Nanobody substitutions against a Methanospirillum DUF3467 protein

The starting design is a nanobody that sits against the strands of its target, a DUF3467 domain-containing protein from Methanospirillum. Structures and binding changes alike are computed, not measured, and reflect how a model judges each variant's interface.

Target: MATCTQGIFRYTFHVDPKPDSNFIQFLVNTKMATTYTIGPLTFFRVDTSSSLSIQGMVHDPDIIISTRFSVEDVKEFLSTLYSEYEDNINESGMDEPPGR

Starting nanobody: QVQLVESGGGSVQAGGSLRLSCAASGNTFSIDVMGWFRQAPGKEREGVAALFVGNGFTYYADSVKGRFTVSLDNAKNTVYLQMNSLKPEDTALYYCAAFELEPVGPGQYSASDSYWGQGTQVTVSA

Predicted starting complex, target first:
């Protein structure tokens, strides 16, 4: 679903897997994400430029992207972002280091 | 000091609409987030909708997405909750809340102070 205000489109993307703490930490480490904690709720926001922002909540699969760019440009951006995230998961490993 | 006063609650049949208002007064320039919470008898209080004052970011609970809309009138320091397509499970005491955020680490913010209204009852009959 998209809405438009002052030439800024607001797209809602349903993502799978939904954002979890690992994904948010990836965004904090690599994209300078800001997090906001209000009780048990954690919100996040990424501003990649004055023309694109990502916002959402941990454990909510609906991510909102606000931008002047087309939906096709946003899909390309998301594809790249998830590719970077997948690479980060593989490099960080999920197992204990060998020889521990 | 911030005071919040809700209004607009009442009884309505399923499928109906209500609009809640929350007027904020006092030292409101430091409020970063305003939102709506609700509590049904025997249940924990849950977040319904929130609005970040500075950038307009909004959040909705899954159960109300597409039916409820939160908005802010800065000139009146009033946040609204438009509730459409109401269901019996929306029956609850609805609270307005306001939060000041403070940094607690690099790029990390947490609520430092919270302010709550008295609540306004919403009752939806089948």
């Amino acid at each position: 679903m998209a809405t438009c205000t002052q030439g800024i489109f607001r797209y809602t993307f349903h993502v799978d897997p939904k954002p979890d703490s690992n994904f948010i930490q990836f965004l904090v480490n690599t994209k300078m994400a800001t997090t906001y904690t209000i009780g048990p709720l954690t919100f996040f926001r990424v501003d990649t430029s004055s023309s694109l922002s990502i916002q959402g909540m941990v454990h909510d699969p609906d991510i909102i992207i606000s931008t002047r760019f087309s939906v096709e440009d946003v899909k390309e951006f998301l594809s790249t972002l998830y590719s970077e995230y997948e690479d980060n998961i593989n490099e960080s490993g999920m197992d204990e280091p060998p020889g521990r | 000091q911030v005071q919040l006063v809700e209004s607009g609650g009442g009884s309505v049949q399923a499928g109906g609409s209500l609009r809640l208002s929350c007027a904020a007064s006092g030292n409101t320039f430091s409020i970063d987030v305003m939102g709506w919470f609700r509590q049904a008898p025997g249940k924990e209080r849950e977040g319904v909708a929130a609005l970040f004052v500075g950038n307009g970011f909004t959040y909705y609970a899954d159960s109300v997405k597409g039916r409820f809309t939160v908005s802010l009138d800065n000139a009146k320091n009033t946040v609204y909750l438009q509730m459409n397509s109401l269901k019996p499970e929306d029956t609850a005491l609805y609270y307005c809340a306001a939060f000041e955020l403070e940094p607690v680490g690099p790029g990390q913010y947490s609520a430092s102070d919270s302010y709550w209204g008295q609540g306004t009852q919403v009752t939806v009959s089948a």

Numbering is sequential along each chain. In CDR3, the backbones of Gly107, Tyr109 and Ala111 hydrogen-bond to the target strand at Thr35 and Thr37. The binder's Val33, Phe99 and Leu101 gather around target Ile38, while CDR2's Phe52, Phe57 and Tyr59 meet target Phe43. Framework Lys65 forms salt bridges with target Asp60 and Asp62, which also lie near the binder's own Asp62. Each round alters the baseline, the best design so far.

Round 1. What do G56S and F57L in CDR2 do together with G107P in CDR3? Prediction: Binding is greatly diminished, and the model cannot place the variant reliably. Binder Gly56 has no steady contact, but Phe57 lies against target Phe43, Gln55 and Gly56, and Gly107 bonds to target Thr35. Proline lacks a backbone NH and might disturb that pairing, though no single substitution can be blamed.

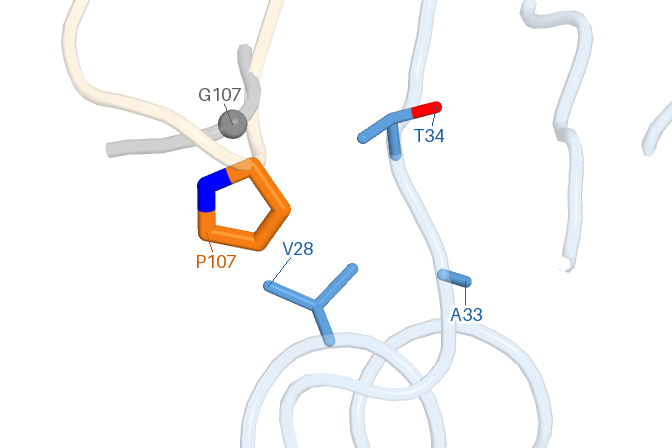
G107P near target Val28, Ala33 and Thr34, with the old side chain gray, the new one orange and target residues blue. Dashes in these pictures mark polar contacts in a single prediction; the text counts only contacts that most of the models share.

Round 2. How does F99L in CDR3 fare? Prediction: The variant is expected to be a much weaker binder, with no dependable pose. Phe99 rests against target Ile38. Leucine is also hydrophobic, so the ring's size or shape probably matters.

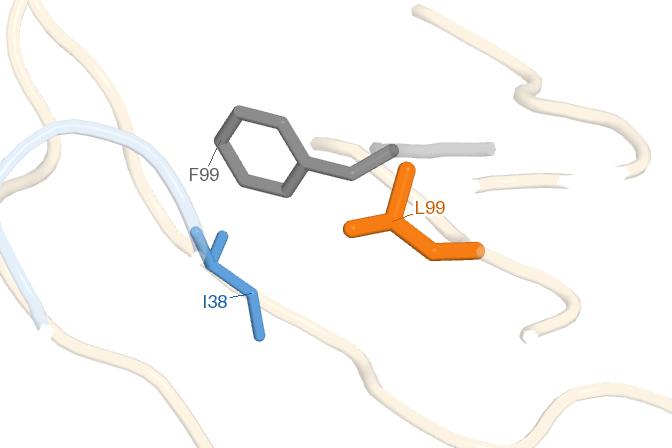
F99L beside target Ile38.

Round 3. What follows from combining G56Y, F57D and Y109L? Prediction: The combination ranks lower, and its placement is uncertain. It adds bulk at binder position 56, replaces the Phe57 ring with a charge, and removes the ring that covers target Thr34 and Tyr36. Any of these could contribute.

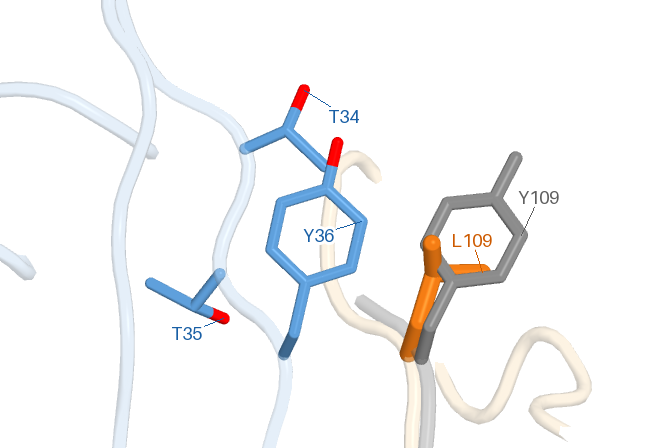
Y109L with target Thr34, Thr35 and Tyr36.

Round 4. What about V33L in CDR1 with G107S and S110Y in CDR3? Prediction: The set is computed to be unfavorable. In the baseline, Val33 touches target Ile38, Gly107 pairs with Thr35, and Ser110 only grazes Thr37. All three grow, so crowding is possible, but no trustworthy pose shows the cause.

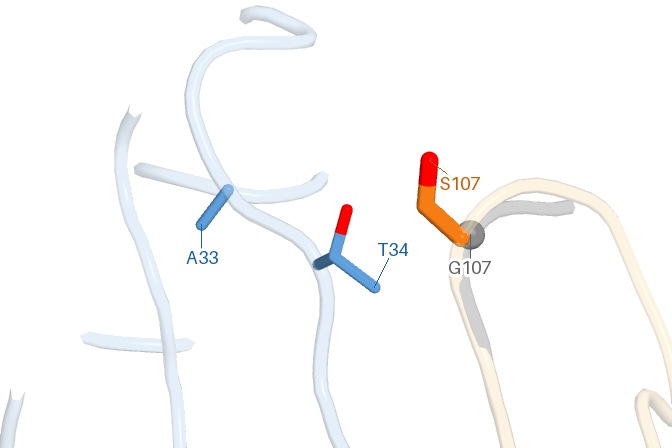
G107S near target Ala33 and Thr34.

Round 5. How does A111V in CDR3 affect binding? Prediction: It ranks far lower and leaves the binding mode unresolved. Ala111 bonds backbone to backbone with target Thr37. A branched side chain may not fit where the chains approach so closely.

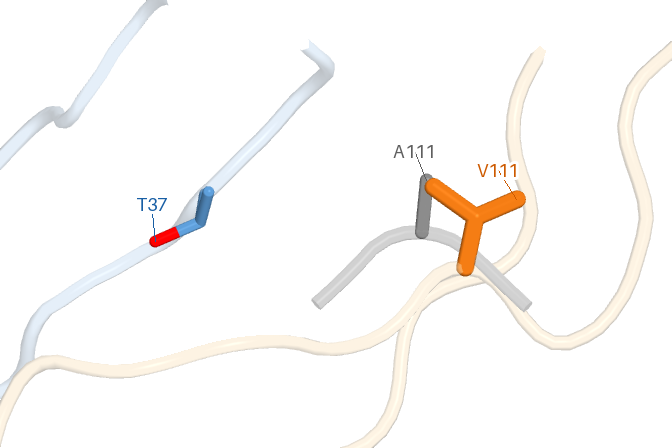
A111V laid onto the earlier design's pose, beside target Thr37.

Round 6. What does G107R do? Prediction: It is predicted to boost binding and becomes the baseline. Arg107 keeps glycine's backbone bond to target Thr35, lies along Met32, Ala33 and Thr34, and hydrogen-bonds to the backbones of Met32 and Ala33. Its length and hydrogen-bond donors seem to suit this neighboring loop.

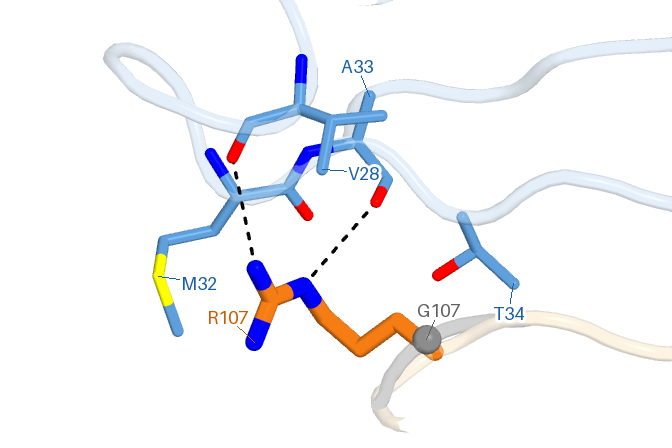
G107R with target Val28, Met32, Ala33 and Thr34.

Round 7. What is the effect of L101Q in CDR3? Prediction: A much weaker binder is expected, and the model settles on no reliable arrangement. Leu101 nestles against target Tyr36 and Ile38, a hydrophobic surface that probably offers little to a polar amide.

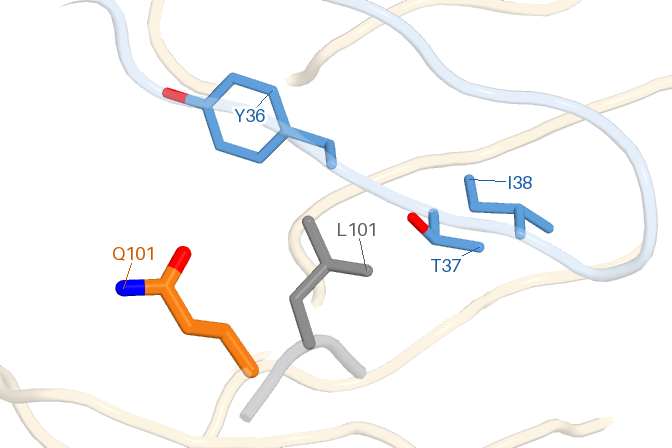
L101Q laid onto the earlier design's pose, with target Tyr36, Thr37 and Ile38.

Round 8. How does S110N compare? Prediction: It ranks about level, and the baseline stays. Ser110 now hydrogen-bonds to the backbone of target Thr37, whereas asparagine only brushes that residue. The side-chain bond appears dispensable.

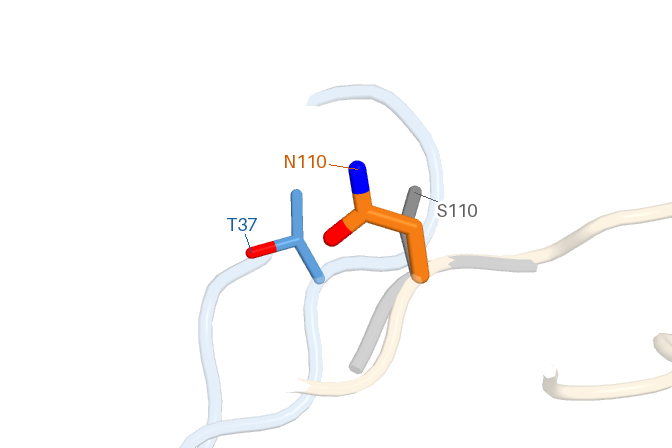
S110N beside target Thr37.

Round 9. What do A50V and Y59K in CDR2 do alongside S110T? Prediction: The trio is computed to be highly favorable and is carried forward. Val50 reaches target Phe43, where alanine makes no steady contact. Lys59 retains tyrosine's contacts with target Phe43 and Met57, extends to Gly56, forms a salt bridge with Asp60 and bonds to the Asp62 backbone. Thr110 keeps serine's bond to Thr37. Lysine's match to this acidic patch is a plausible reason, but the credit cannot be divided.

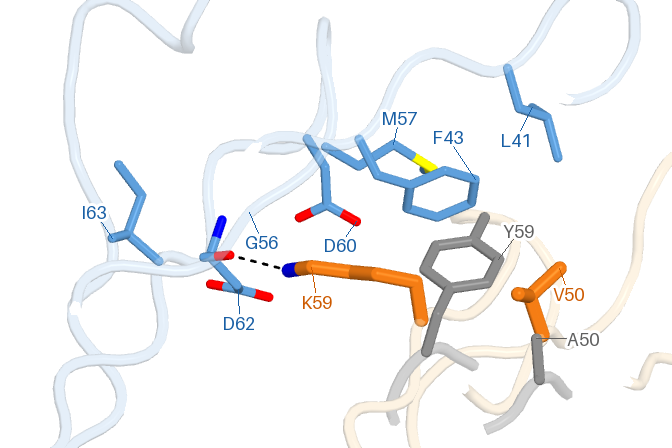
Y59K and A50V with target Leu41, Phe43, Met57, Asp60 and Asp62.

Round 10. What happens with Y109T in CDR3? Prediction: Binding is predicted to diminish sharply. Threonine preserves the backbone bonds to target Thr35 and Thr37 and still touches Tyr36, but loses Thr34, while binder Ala111 loses contact with target Ile38. Strand pairing apparently needs the support of tyrosine's broad ring.

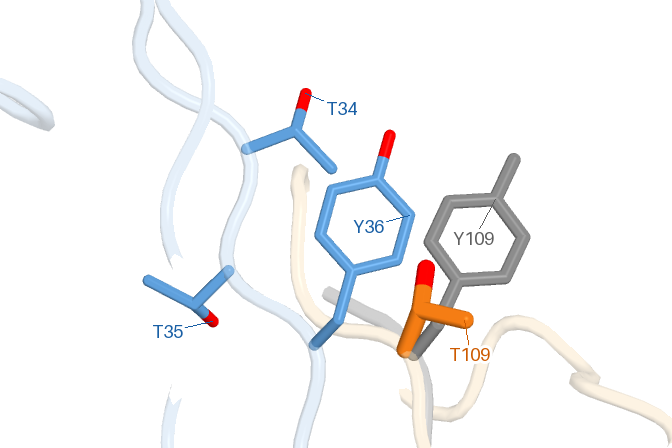
Y109T with target Thr34, Thr35 and Tyr36.

Round 11. Where does R107S rank? Prediction: It ranks lower. Serine keeps the backbone bond to target Thr35 and contact with Thr34, but no longer reaches Met32 or Ala33. As in round 6, arginine's reach into the loop seems to count.

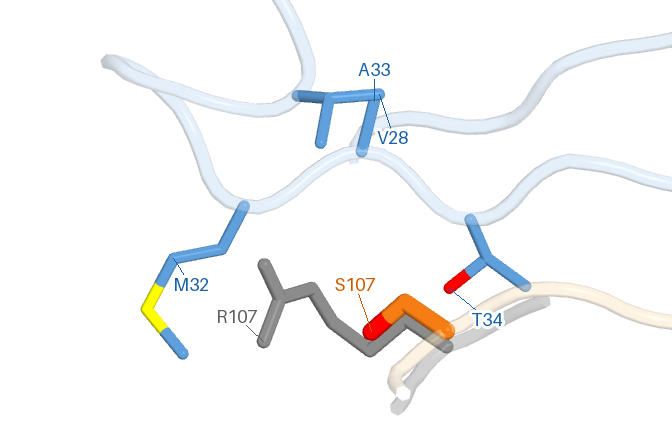
R107S with target Val28, Met32, Ala33 and Thr34.

Round 12. What does N55D in CDR2 change? Prediction: The variant is expected to be a stronger binder and takes over as baseline. Asp55 keeps asparagine's hydrogen bond to target Gln55, adds a salt bridge with Arg45, and bonds through its backbone to Arg10. A negative charge of nearly the same shape likely suits this basic corner.

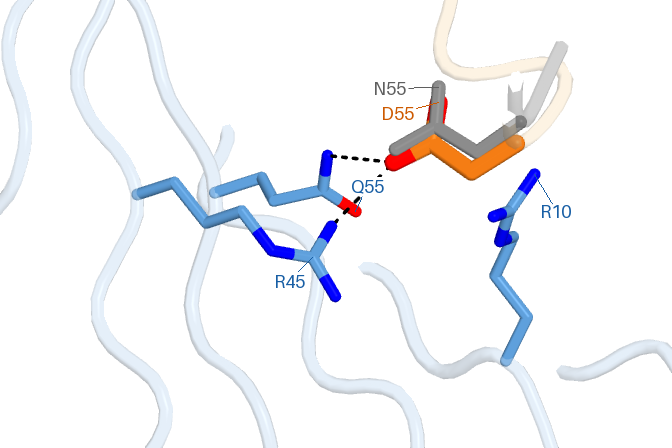
N55D with target Arg10, Arg45 and Gln55.

Round 13. How does F57A fare? Prediction: It is computed to be very unfavorable. Phe57 now covers target Gln55, Gly56 and Ile64, while alanine scarcely reaches Gln55. Binder Asp55 also loses its bonds to target Arg10 and Gln55, and Lys59 its close packing against Asp60, suggesting that the ring steadies its neighbors.

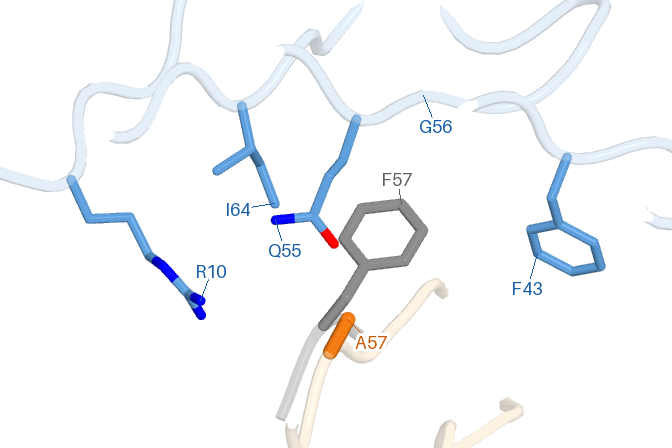
F57A with target Arg10, Phe43, Gln55, Gly56 and Ile64.

Round 14. What comes of T110I? Prediction: Binding is expected to stay about the same, so threonine remains. Isoleucine trades the hydrogen bond to target Thr37's backbone for nonpolar contact with that residue, and binder Leu101 slips off target Ile38. The position seems tolerant.

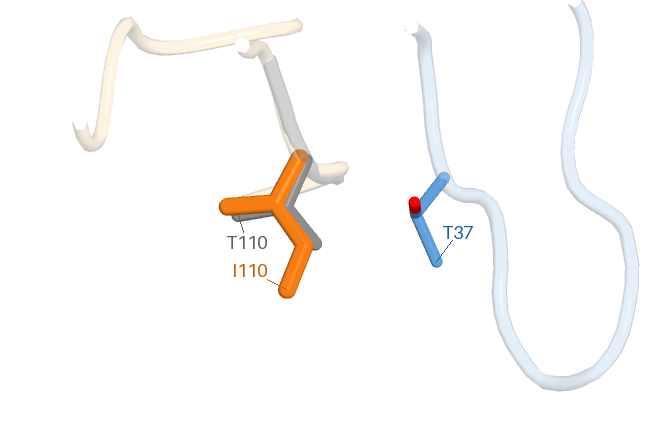
T110I beside target Thr37.

Round 15. What does F57Y do? Prediction: It is predicted to diminish binding. Tyrosine keeps the contacts with target Gln55, Gly56 and Ile64 and adds Phe43, while binder Lys59 loses target Gly56. These contacts do not clearly explain the drop, though the hydroxyl may be awkward to accommodate.

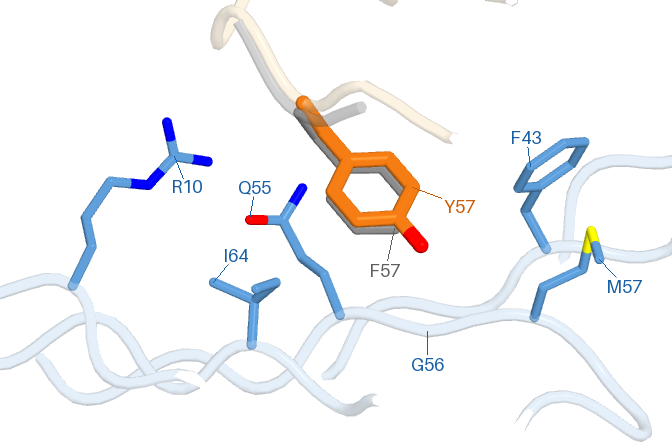
F57Y with target Phe43, Gln55, Gly56, Met57 and Ile64.

Round 16. How do G54S, K59Y and T110E act together? Prediction: The variant ranks far lower. Tyr59 still touches target Phe43, Met57 and Asp60, but lacks lysine's salt bridge and its bond to the Asp62 backbone. Glu110 gives up the hydrogen bond to Thr37. Ser54 skims target Arg45, which glycine does not steadily touch, and binder Phe52 gains contact there too. Losing lysine may matter most, but it is not tested alone.

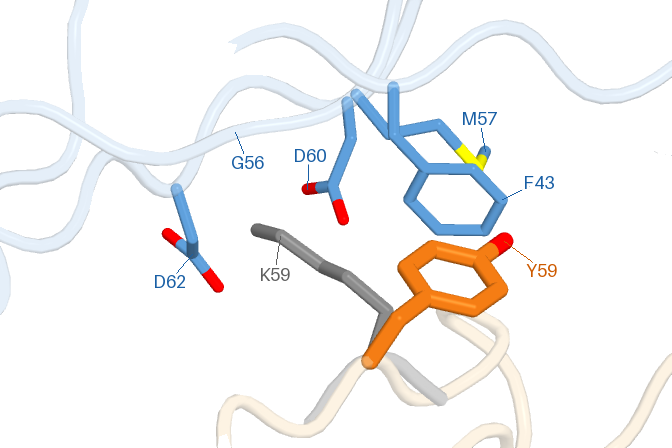
K59Y with target Phe43, Gly56, Met57, Asp60 and Asp62.

Round 17. What is the effect of T110N? Prediction: It is computed to be roughly neutral and is not kept. Threonine's bond to the backbone of target Thr37 gives way to a glancing contact, again at little apparent cost.

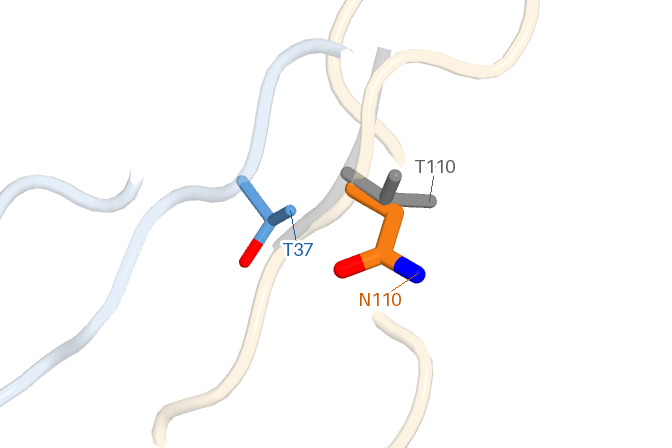
T110N beside target Thr37.

Round 18. How does F57I compare? Prediction: A weaker binder is expected. Isoleucine keeps target Gln55 and Ile64 and gains Arg10, but loses Gly56, and binder Lys59 no longer nestles against target Asp60. A branched chain seems an imperfect replacement for the flat ring.

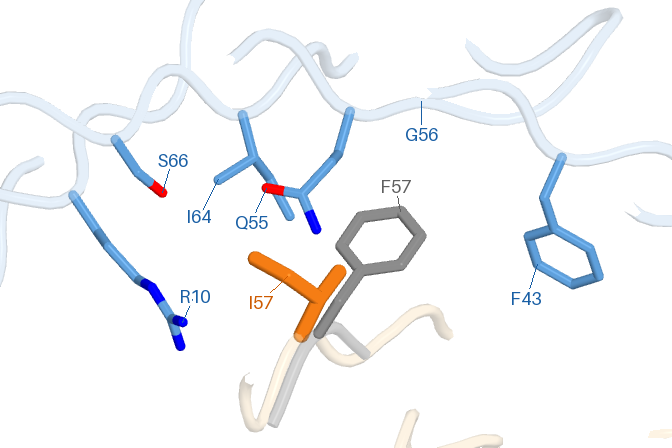
F57I with target Arg10, Phe43, Gln55, Gly56 and Ile64.

The best design overall comes from round 12 and carries A50V, N55D, Y59K, G107R and S110T. It is predicted to bind far more strongly than the start, with a confidently modelled interface.

Final nanobody: QVQLVESGGGSVQAGGSLRLSCAASGNTFSIDVMGWFRQAPGKEREGVAVLFVGDGFTKYADSVKGRFTVSLDNAKNTVYLQMNSLKPEDTALYYCAAFELEPVGPRQYTASDSYWGQGTQVTVSA

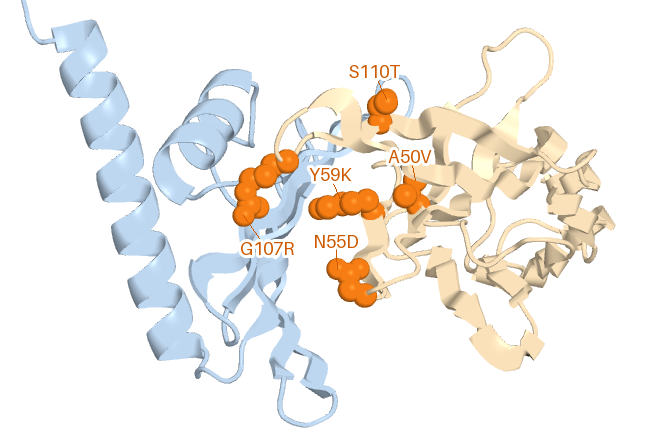
The whole final complex, with the target pale blue, the binder pale orange and side chains that differ from the start as orange spheres.

The predictions favor a CDR3 that pairs with the target strand at Thr35 and Thr37, supported by a large ring at binder position 109, a small alanine at 111, and Arg107 reaching the Met32 and Ala33 loop. The hydrophobic surface of target Tyr36 and Ile38 is best served by binder Phe99 and Leu101. Binder position 110 is flexible in its demands, accepting serine, threonine, asparagine or isoleucine.

In CDR2, the predictions favor an acidic residue at 55 facing target Arg45, and phenylalanine at 57 over target Gln55, Gly56 and Ile64. Lys59 near target Asp60 and Val50 against Phe43 also belong to the favored design, although their separate contributions are unknown. They argue against shrinking the rings at binder positions 57, 99 and 109, adding a hydroxyl at 57, placing a polar amide at 101, shortening 107 or enlarging 111.